User: What chemical problem does this site on a bacterial class II aldolase/adducin N-terminal domain-containing protein pose for a binder?

Advisor: The binder must cover a leucine- and isoleucine-rich helix and a separate patch of loops and helices, burying nonpolar surface while accommodating the charges and backbone groups around it. All structures and binding changes here are a model's predictions, not observations.

User: The target sequence is: MGNRQQYLISELVKVCQKLDQKGFVANHDGNVSVRFENSFLATPTAESKAQINADMIITLDHAGKKIAGIGKPFSEISLHLMAYKIRPDAKAVVHAHPPYSTARGLVGSPVLPQLPEAIISIGDIIPVAPFSLPGTPESEQVVADALQVSDVIMIAGNGVLAVGDDLEQAWLRIELLEHLCKIESYAKAMGEIKAISSFDRQKLLEKRTALGLGPQARLKPVAPSPTPSPSMNLSDNDNLHKLIAQEIRKILVGESP

The starting minibinder, 83 residues long, is: MTREDIEKLARAIRSAAEKYGGQAALTSTPAERRMGVRQVESNGESMTPDELADLVAASFGPAIPDELRDELKEIFREVERRN

Predicted structure:
């Protein structure tokens, strides 16, 4: 077993240990994979993450079929394959059931981070991919849509999934989301959360983009299209939000009776 | 908001995105707007008017959200009062 493979296997085992230690998994749930050459290294099905060791890591081909190792692939391998397909920049995928984040997904309420560090690190909107029956085209499309806008997503009825440049980054994104959901639960119990202004939010998101974070910075457009800066016409912003609100009112409320 | 109201809102967001998606001042991507619509369609009934306004405004990007958010809160609170 080569040095690179041994390193990645040790990182997989570390993530499994962290998932267990933080209580993000129970029973046999949770699954982790990482790209290795033209294949994936992954956790096996039906094993507690507390008990995963280096010998238990399996190798899967590009289609998710086992090509080495003792255990069987986890049933949610199609979820990981979709993540790698939609996010070709991703080197690692972590899927787990952190309690606060999983509860947020059951409610169906996306997270709009209100902590500056969270906005920079995991973004503007953490979406909930709606529930759909596994193995259907809709189930693939809802995950695809969510991963086009975020590195970490909630999946209604099915925990959380994060991608990363490596296993640690994917793990840290899940950990931060869970921490944020827990903080928000406390804050909502104490009162109304005060939103960060759009001006400050824009500055934080510019910093995030400058750090090369997020799908917009990571995914390559089909063709480059230099767009002139809109900052030279501030009256267009004021007019634009009114036009959007008017369109929504017109359709939702209707025109005057 | 009722299921019927949520369906109208999803259509309204799509309409606004279609009409104004080409404006340089609109900082959101088509994917962000599409995801906003999906979340409204799936779970909008269970959201408060203010939560819904936050989501919808954020789907159009941070450059506009304060003013849009405030107007949407008023609109969605009005719809809720009718129910």
């Amino acid at each position: 077993m080569g040095n690179r493979q041994q390193y990645l296997i040790s990182e997989l085992v570390k993530v499994c240990q962290k998932l267990d230690q933080k209580g993000f998994v129970a029973n046999h749930d949770g699954n982790v994979s990482v790209r290795f050459e033209n294949s994936f290294l992954a956790t096996p099905t039906a094993e507690s993450k507390a008990q995963i060791n280096a010998d238990m890591i399996i190798t899967l081909d590009h289609a998710g079929k086992k090509i080495a190792g003792i255990g069987k692939p986890f049933s949610e391998i199609s979820l990981h394959l979709m993540a790698y397909k939609i996010r070709p920049d991703a080197k690692a995928v972590v899927h787990a059931h952190p309690p606060y984040s999983t509860a947020r997904g059951l409610v169906g309420s996306p997270v709009l981070p209100q902590l500056p560090e969270a906005i920079i690190s995991i973004g503007d909107i953490i979406p909930v991919a709606p529930f759909s029956l596994p193995g259907t085209p809709e189930s693939e499309q809802v995950v695809a849509d969510a991963l086009q806008v975020s590195d970490v997503i909630m999946i209604a009825g099915n925990g959380v999934l994060a991608v990363g440049d490596d296993l640690e980054q994917a793990w840290l994104r899940i950990e931060l989301l869970e921490h944020l959901c827990k903080i928000e639960s406390y804050a909502k119990a104490m009162g109304e959360i005060k939103a960060i202004s759009s001006f400050d939010r824009q500055k934080l998101l510019e910093k995030r983009t400058a750090l090369g974070l997020g799908p917009q910075a990571r995914l390559k457009p089909v063709a480059p299209s230099p767009t002139p800066s809109p900052s030279m016409n501030l009256s267009d912003n004021d007019n634009l939000h009114k036009l959007i609100a008017q369109e929504i009112r017109k359709i939702l409320v209707g025109e005057s009776p | 908001m009722t299921r019927e109201d949520i369906e109208k809102l999803a259509r309204a967001i799509r309409s606004a995105a279609e009409k104004y998606g080409g404006q340089a001042a609109l900082t959101s991507t088509p994917a962000e707007r599409r995801m906003g619509v999906r979340q409204v369609e799936s779970n909008g009934e269970s959201m408060t008017p203010d939560e819904l306004a936050d989501l919808v405004a954020a789907s159009f990007g941070p450059a506009i959200p304060d003013e849009l958010r405030d107007e949407l809160k008023e609109i969605f609170r009005e719809v809720e009062r009718r129910n």

Advisor: Residues named below with numbers above 100 are the target's, and the rest are the binder's. Each candidate is compared with the parent, the best design so far.

User: E32, in binder helix 2, touches V149, and nearby N43 touches G108. Which way does binding move with E32R/N43F?

Advisor: Predicted binding stays about flat, so the parent stands. R32 forms a salt bridge with D124, and F43 covers G108, V128 and P130. Shifted contacts along helix 1 may offset these gains.

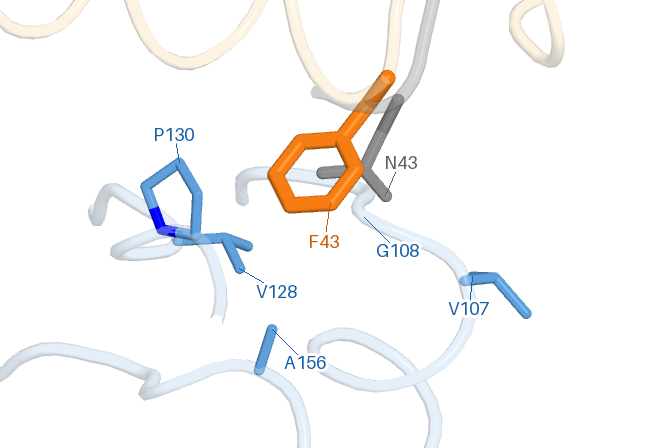
N43F beside V107, G108, V128, P130 and A156, with the old side chain gray, the new one orange and target residues blue. Dashes in these pictures mark polar contacts in a single prediction; the text follows the consensus of the predictions, so the two can differ.

User: Neither A10 in helix 1 nor A24 in the following loop has a steady target contact. Does A10V/A24P give the target a stronger partner?

Advisor: No, a far weaker one is predicted. V10 makes no steady contact, P24 only grazes M232, and R38 loses its salt bridge with E138. These contacts do little to explain so large a drop.

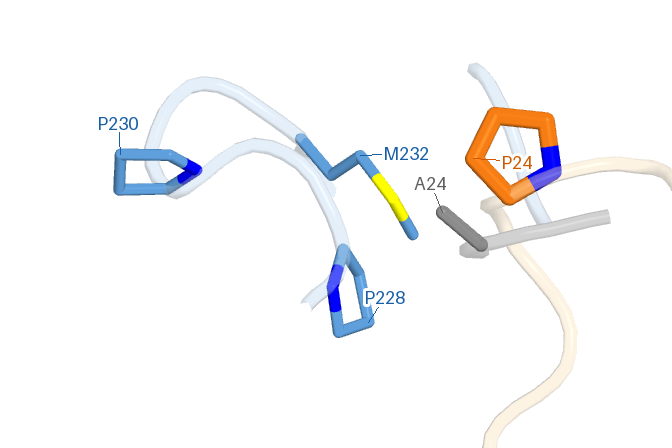
A24P with target P228, P230 and M232.

User: L26, in that same loop, rests on L240. Does A24P/L26F/N43F retain less affinity than the parent?

Advisor: No, it is predicted to hold more, and becomes the parent. F26 spans L240 and I244, F43 covers G108, V128, P130 and A156, and P24 has no steady contact. The rings plausibly bury more nonpolar surface on both patches, though no change is isolated.

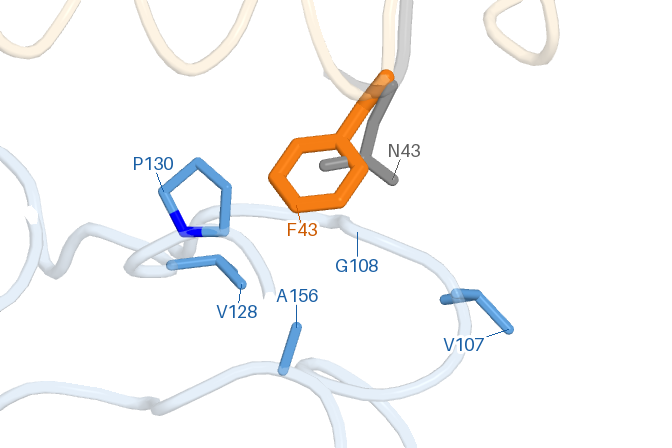
N43F with target V107, G108, V128, P130 and A156.

User: In helix 1, S15 hydrogen-bonds to E247 and Y20 touches L240 and L243. In helix 2, Q39 touches P110 and P127 and hydrogen-bonds to the V128 backbone. Where does S15R/Y20F/Q39M take binding?

Advisor: Downward, in the prediction. R15 and F20 have no steady target contact. M39 lies against P110, P127 and V128 but lacks glutamine's amide. Losing the hydrogen bonds at 15 and 39 may account for the decline.

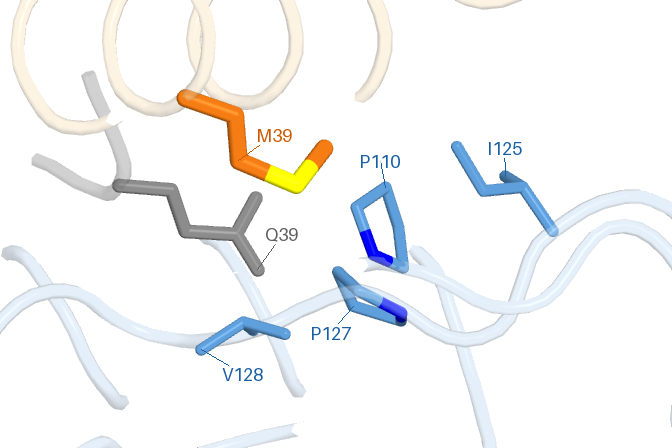
Q39M with target P110, I125, P127 and V128.

User: D5 in helix 1 brushes L252, while M35 in helix 2 reaches P127, D145, A146 and V149. Does D5W/M35I make a stronger partner?

Advisor: No, the model expects a weaker one. W5 settles on L252, but M1 loses that contact, and I35 keeps only D145 and A146. The shorter, branched side chain may cover this patch less well, though its share of the loss is unclear.

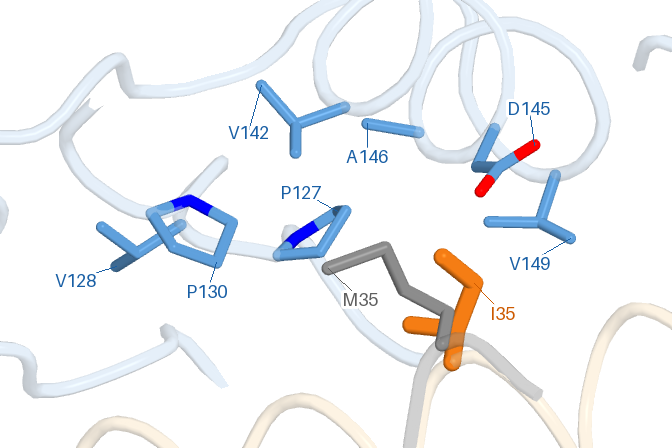
M35I with target P127, V128, P130, V142, D145, A146 and V149.

User: V56 in helix 3 grazes I248, and P65 at the start of helix 4 touches H241. Is affinity lower with V56I/P65V?

Advisor: Yes, far lower by prediction, and the binder cannot be placed reliably. With no contacts to read, one guess is that valine's branching suits this helix start poorly; another is crowding at 56.

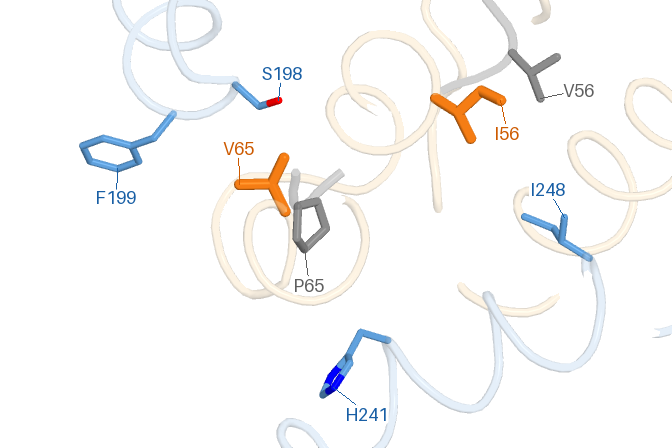
P65V and V56I with target S198, F199, H241 and I248.

User: S42 in helix 2 touches P130, and A58 in helix 3 touches I125. Which direction does binding go with S42N/A58L?

Advisor: Steeply downward, as computed. N42 keeps P130, while L58 meets L112 in place of I125. One of these spots may lack room for a larger residue, but the contacts leave the cause open.

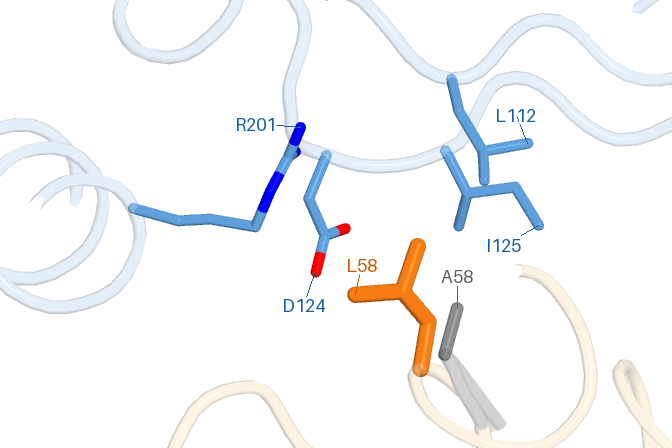
A58L with target L112, D124, I125 and R201.

User: R34 in helix 2 pairs with D145 and hydrogen-bonds to Q148, Q39 holds the V128 backbone, and F60 in helix 3 rests on I244. Does the target get a stronger partner in R34S/Q39I/F60P?

Advisor: No, a much weaker one is predicted, with no dependable binding arrangement. Serine lacks the charge, isoleucine lacks the amide, and proline removes a ring while possibly distorting the helix. Any of these could be responsible.

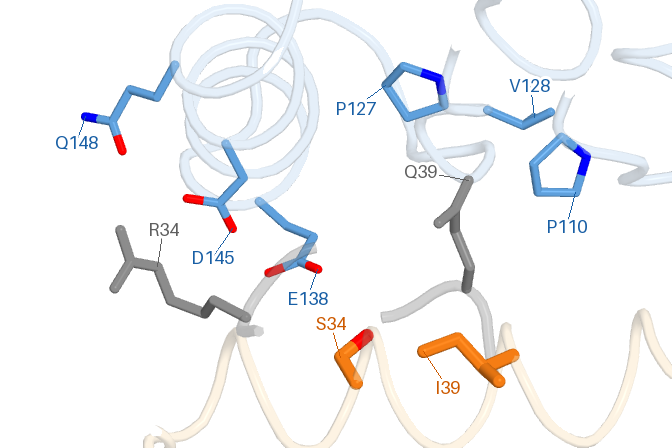
Q39I and R34S laid onto the earlier design's pose, with target P110, P127, V128, E138, D145 and Q148.

User: L9 in helix 1 lightly touches I248 and L252, loop residue A25 brushes N237 and L240, and F76 in helix 4 lies on L252. Does L9V/A25V/F76L retain less affinity?

Advisor: Yes, much less is expected, and the model finds no convincing placement. Shrinking L9 and F76 may loosen the binder's core and its hold on the target helix, or V25 may crowd the loop.

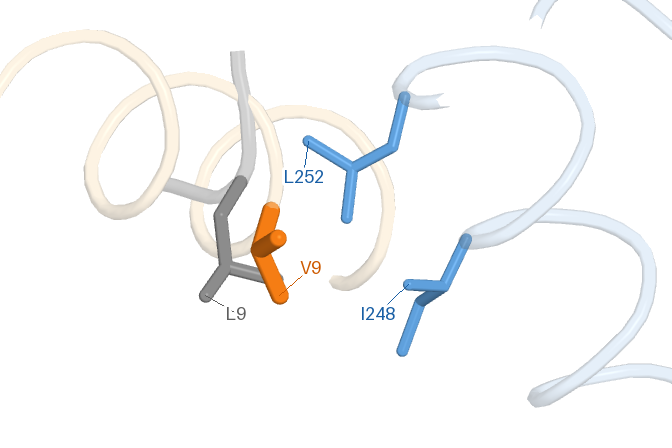
L9V laid onto the earlier design's pose, with target I248 and L252.

User: Y20 still touches L240 and L243, and P65 touches H241. How does binding move with Y20F/P65M?

Advisor: Upward, by prediction, making this the new parent. F20 contacts L240, L243 and I244, and M65 lies against R201. Phenylalanine plausibly suits that nonpolar face, and flexible methionine can follow arginine's carbon chain. Since F20 lost contact alongside S15R/Q39M, its fit seems to depend on context.

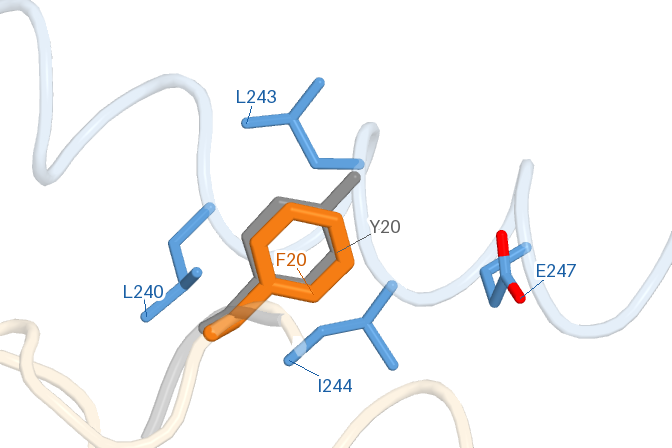
Y20F with target L240, L243, I244 and E247.

User: Loop residue T29 touches Q216, and D54 in helix 3 skims L112. Is T29F/D54E a stronger partner?

Advisor: No, it is modelled as weaker. F29 stays on Q216, and E54 now leans on L112. A ring against a polar side chain and a carboxylate beside leucine may be poor matches despite the contact.

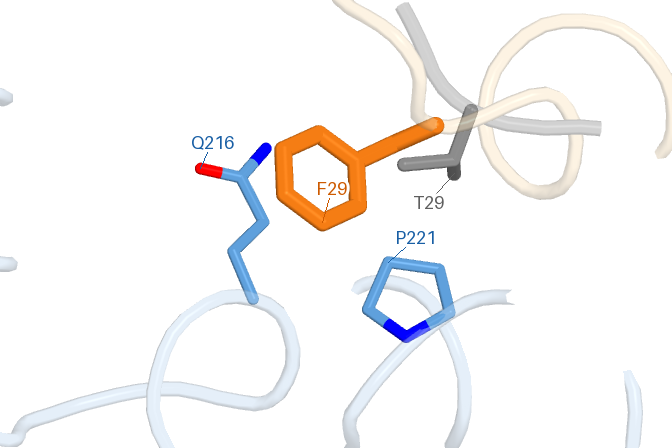
T29F with target Q216 and P221.

User: K8 in helix 1 touches L252, while Q39 touches P127 and bonds to the V128 backbone. Does K8R/Q39V hold less affinity?

Advisor: Yes, far less in the prediction, with no trustworthy placement. K8R preserves the charge, so suspicion falls more on valine, whose side chain cannot make glutamine's hydrogen bond.

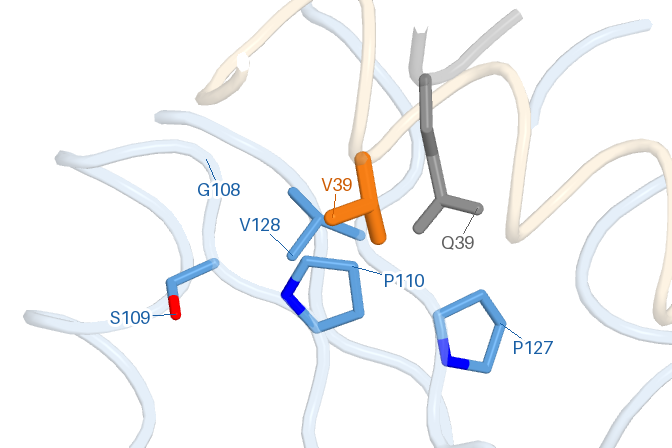
Q39V laid onto the earlier design's pose, with target G108, S109, P110, P127 and V128.

User: R38 in helix 2 touches P130 and V142 and forms salt bridges with E138 and D145. D66 in helix 4 hydrogen-bonds to the side chain and backbone of S198. Which way does R38E/D66E send binding?

Advisor: Predicted binding falls sharply. E38 loses the salt bridges and puts a negative charge near D145, while E66 holds S198 only through a backbone hydrogen bond. Repulsion at this acidic patch is the likeliest cause, though D66E may contribute.

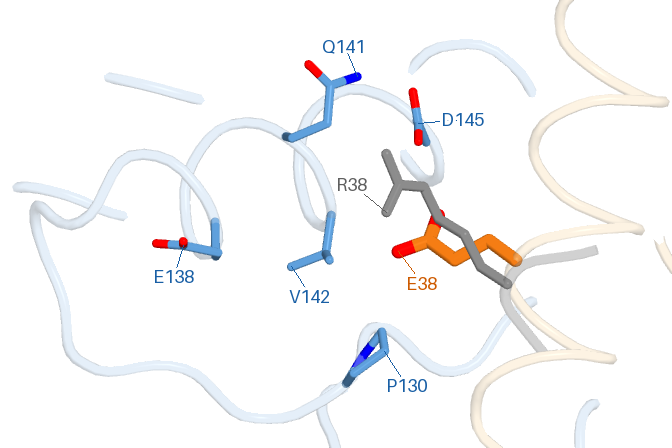
R38E with target P130, E138, Q141, V142 and D145.

User: E32 touches V149 and hydrogen-bonds to Q216, M35 covers D145, A146 and V149, and S59 in helix 3 has no steady contact. Does E32R/M35I/S59F offer a stronger partner?

Advisor: No, a roughly equivalent one is predicted, so the parent stays. R32 pairs with D124 and touches I125 and V149, I35 contacts P127 and A146, and F59 covers P110, I125 and P127. These gains may be offset by I35 leaving D145 and V149, and by R34 losing its bond to Q148.

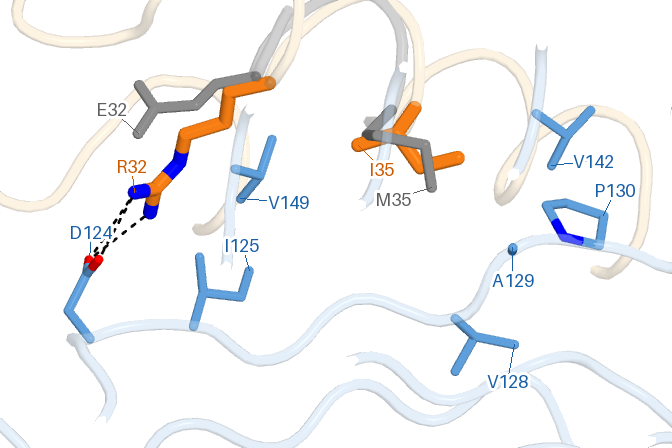
M35I and E32R with target D124, I125, V128, A129, P130, V142 and V149.

User: With E32 still on V149 and Q216, and Q39 on P127 and V128, does E32M/Q39V retain less affinity?

Advisor: Yes, the computed affinity is far lower. M32 keeps V149 but loses the bond to Q216, and V39 shifts to P130, leaving the V128 backbone. Both candidates with Q39V fare badly, suggesting that glutamine helps position helix 2.

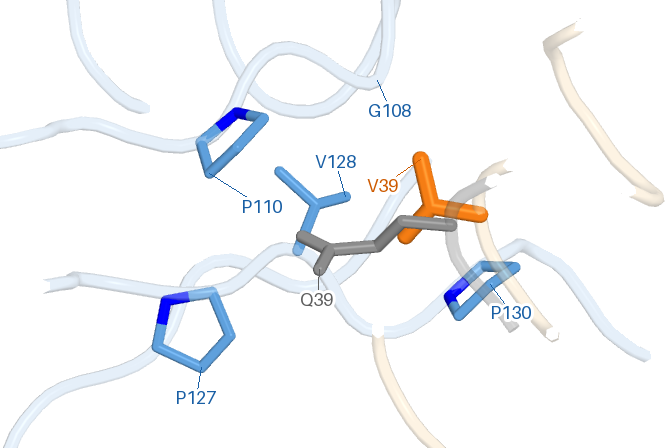
Q39V with target G108, P110, P127, V128 and P130.

User: Loop residue Q23 touches L240, and E32 has those same partners, V149 and Q216. Where does binding go with Q23Y/E32R?

Advisor: Upward, the model predicts, and this becomes the parent. Y23 spreads over M232, D236, N237 and L240, the A25 backbone hydrogen-bonds to N237, and R32 pairs with D124. Tyrosine's ring and hydroxyl plausibly suit this partly polar surface. Earlier candidates with E32R stay level, which points toward Y23 without isolating it.

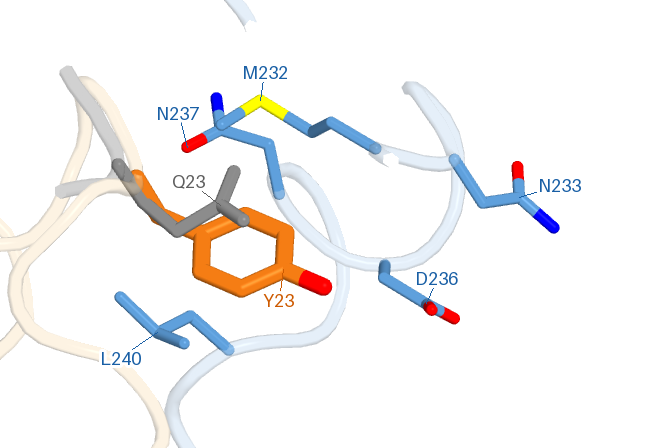
Q23Y with target M232, N233, D236, N237 and L240.

User: A12 in helix 1 sits against I248 and I251, Q39 touches P110, P127 and V128 with its hydrogen bond intact, and F60 covers I244 and I248. Is A12F/Q39N/F60D a stronger partner?

Advisor: No, a far weaker one is expected, and its position on the target is unresolved. F12 may be too bulky, N39 may fall short of the V128 backbone, and D60 would put charge against nonpolar side chains.

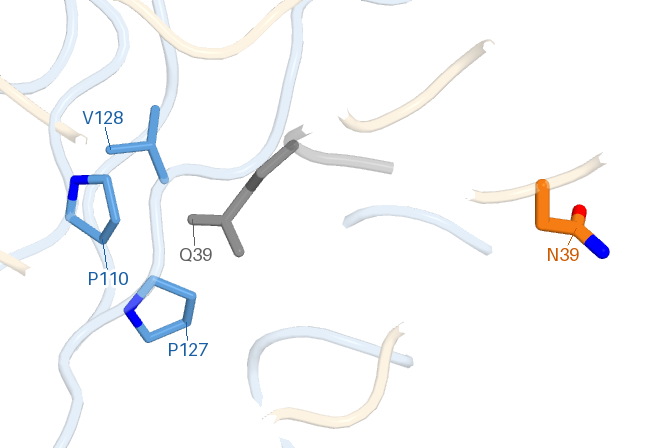
Q39N laid onto the earlier design's pose, with target P110, P127 and V128.

User: Which design comes out best overall?

Advisor: The one carrying Y20F/Q23Y/A24P/L26F/E32R/N43F/P65M. It is predicted to bind far better than the starting design, with a confidently modelled interface.

Its sequence is: MTREDIEKLARAIRSAAEKFGGYPAFTSTPARRRMGVRQVESFGESMTPDELADLVAASFGPAIMDELRDELKEIFREVERRN

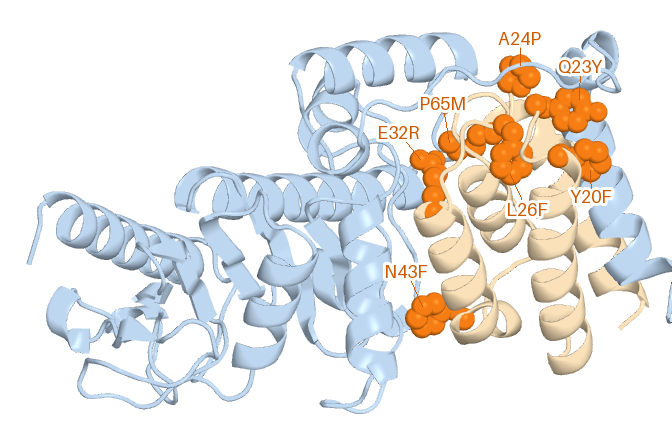
The whole final complex, with the target pale blue, the binder pale orange and side chains that differ from the start as orange spheres.

User: What does this target want from a binder?

Advisor: The predictions favor nonpolar cover along the target helix from L240 to L252, supplied by F20, F26, F60, L68, L72 and F76, with a small A12 and with Y23 at the more polar end. Along that helix's edges, S15 and K19 meet E247, and E78 meets R249.

On the other patch, they favor an aromatic ring at 43 over V128 and P130, glutamine at 39 for the V128 backbone, and arginines at 34 and 38 facing D145. R32 and M35 also fit there, though the case for them is less firm. Near S198 and R201, the best design uses D66 for hydrogen bonding and charge pairing, with flexible M65 beside it.

The predictions argue against replacing Q39, since every candidate that does so loses ground, and against placing an acid at 38 or giving up the ring at 60. Extra bulk at 12 or 58 and smaller residues at 9 or 76 are also suspect. Because the changes come in groups, each single-position preference remains an inference.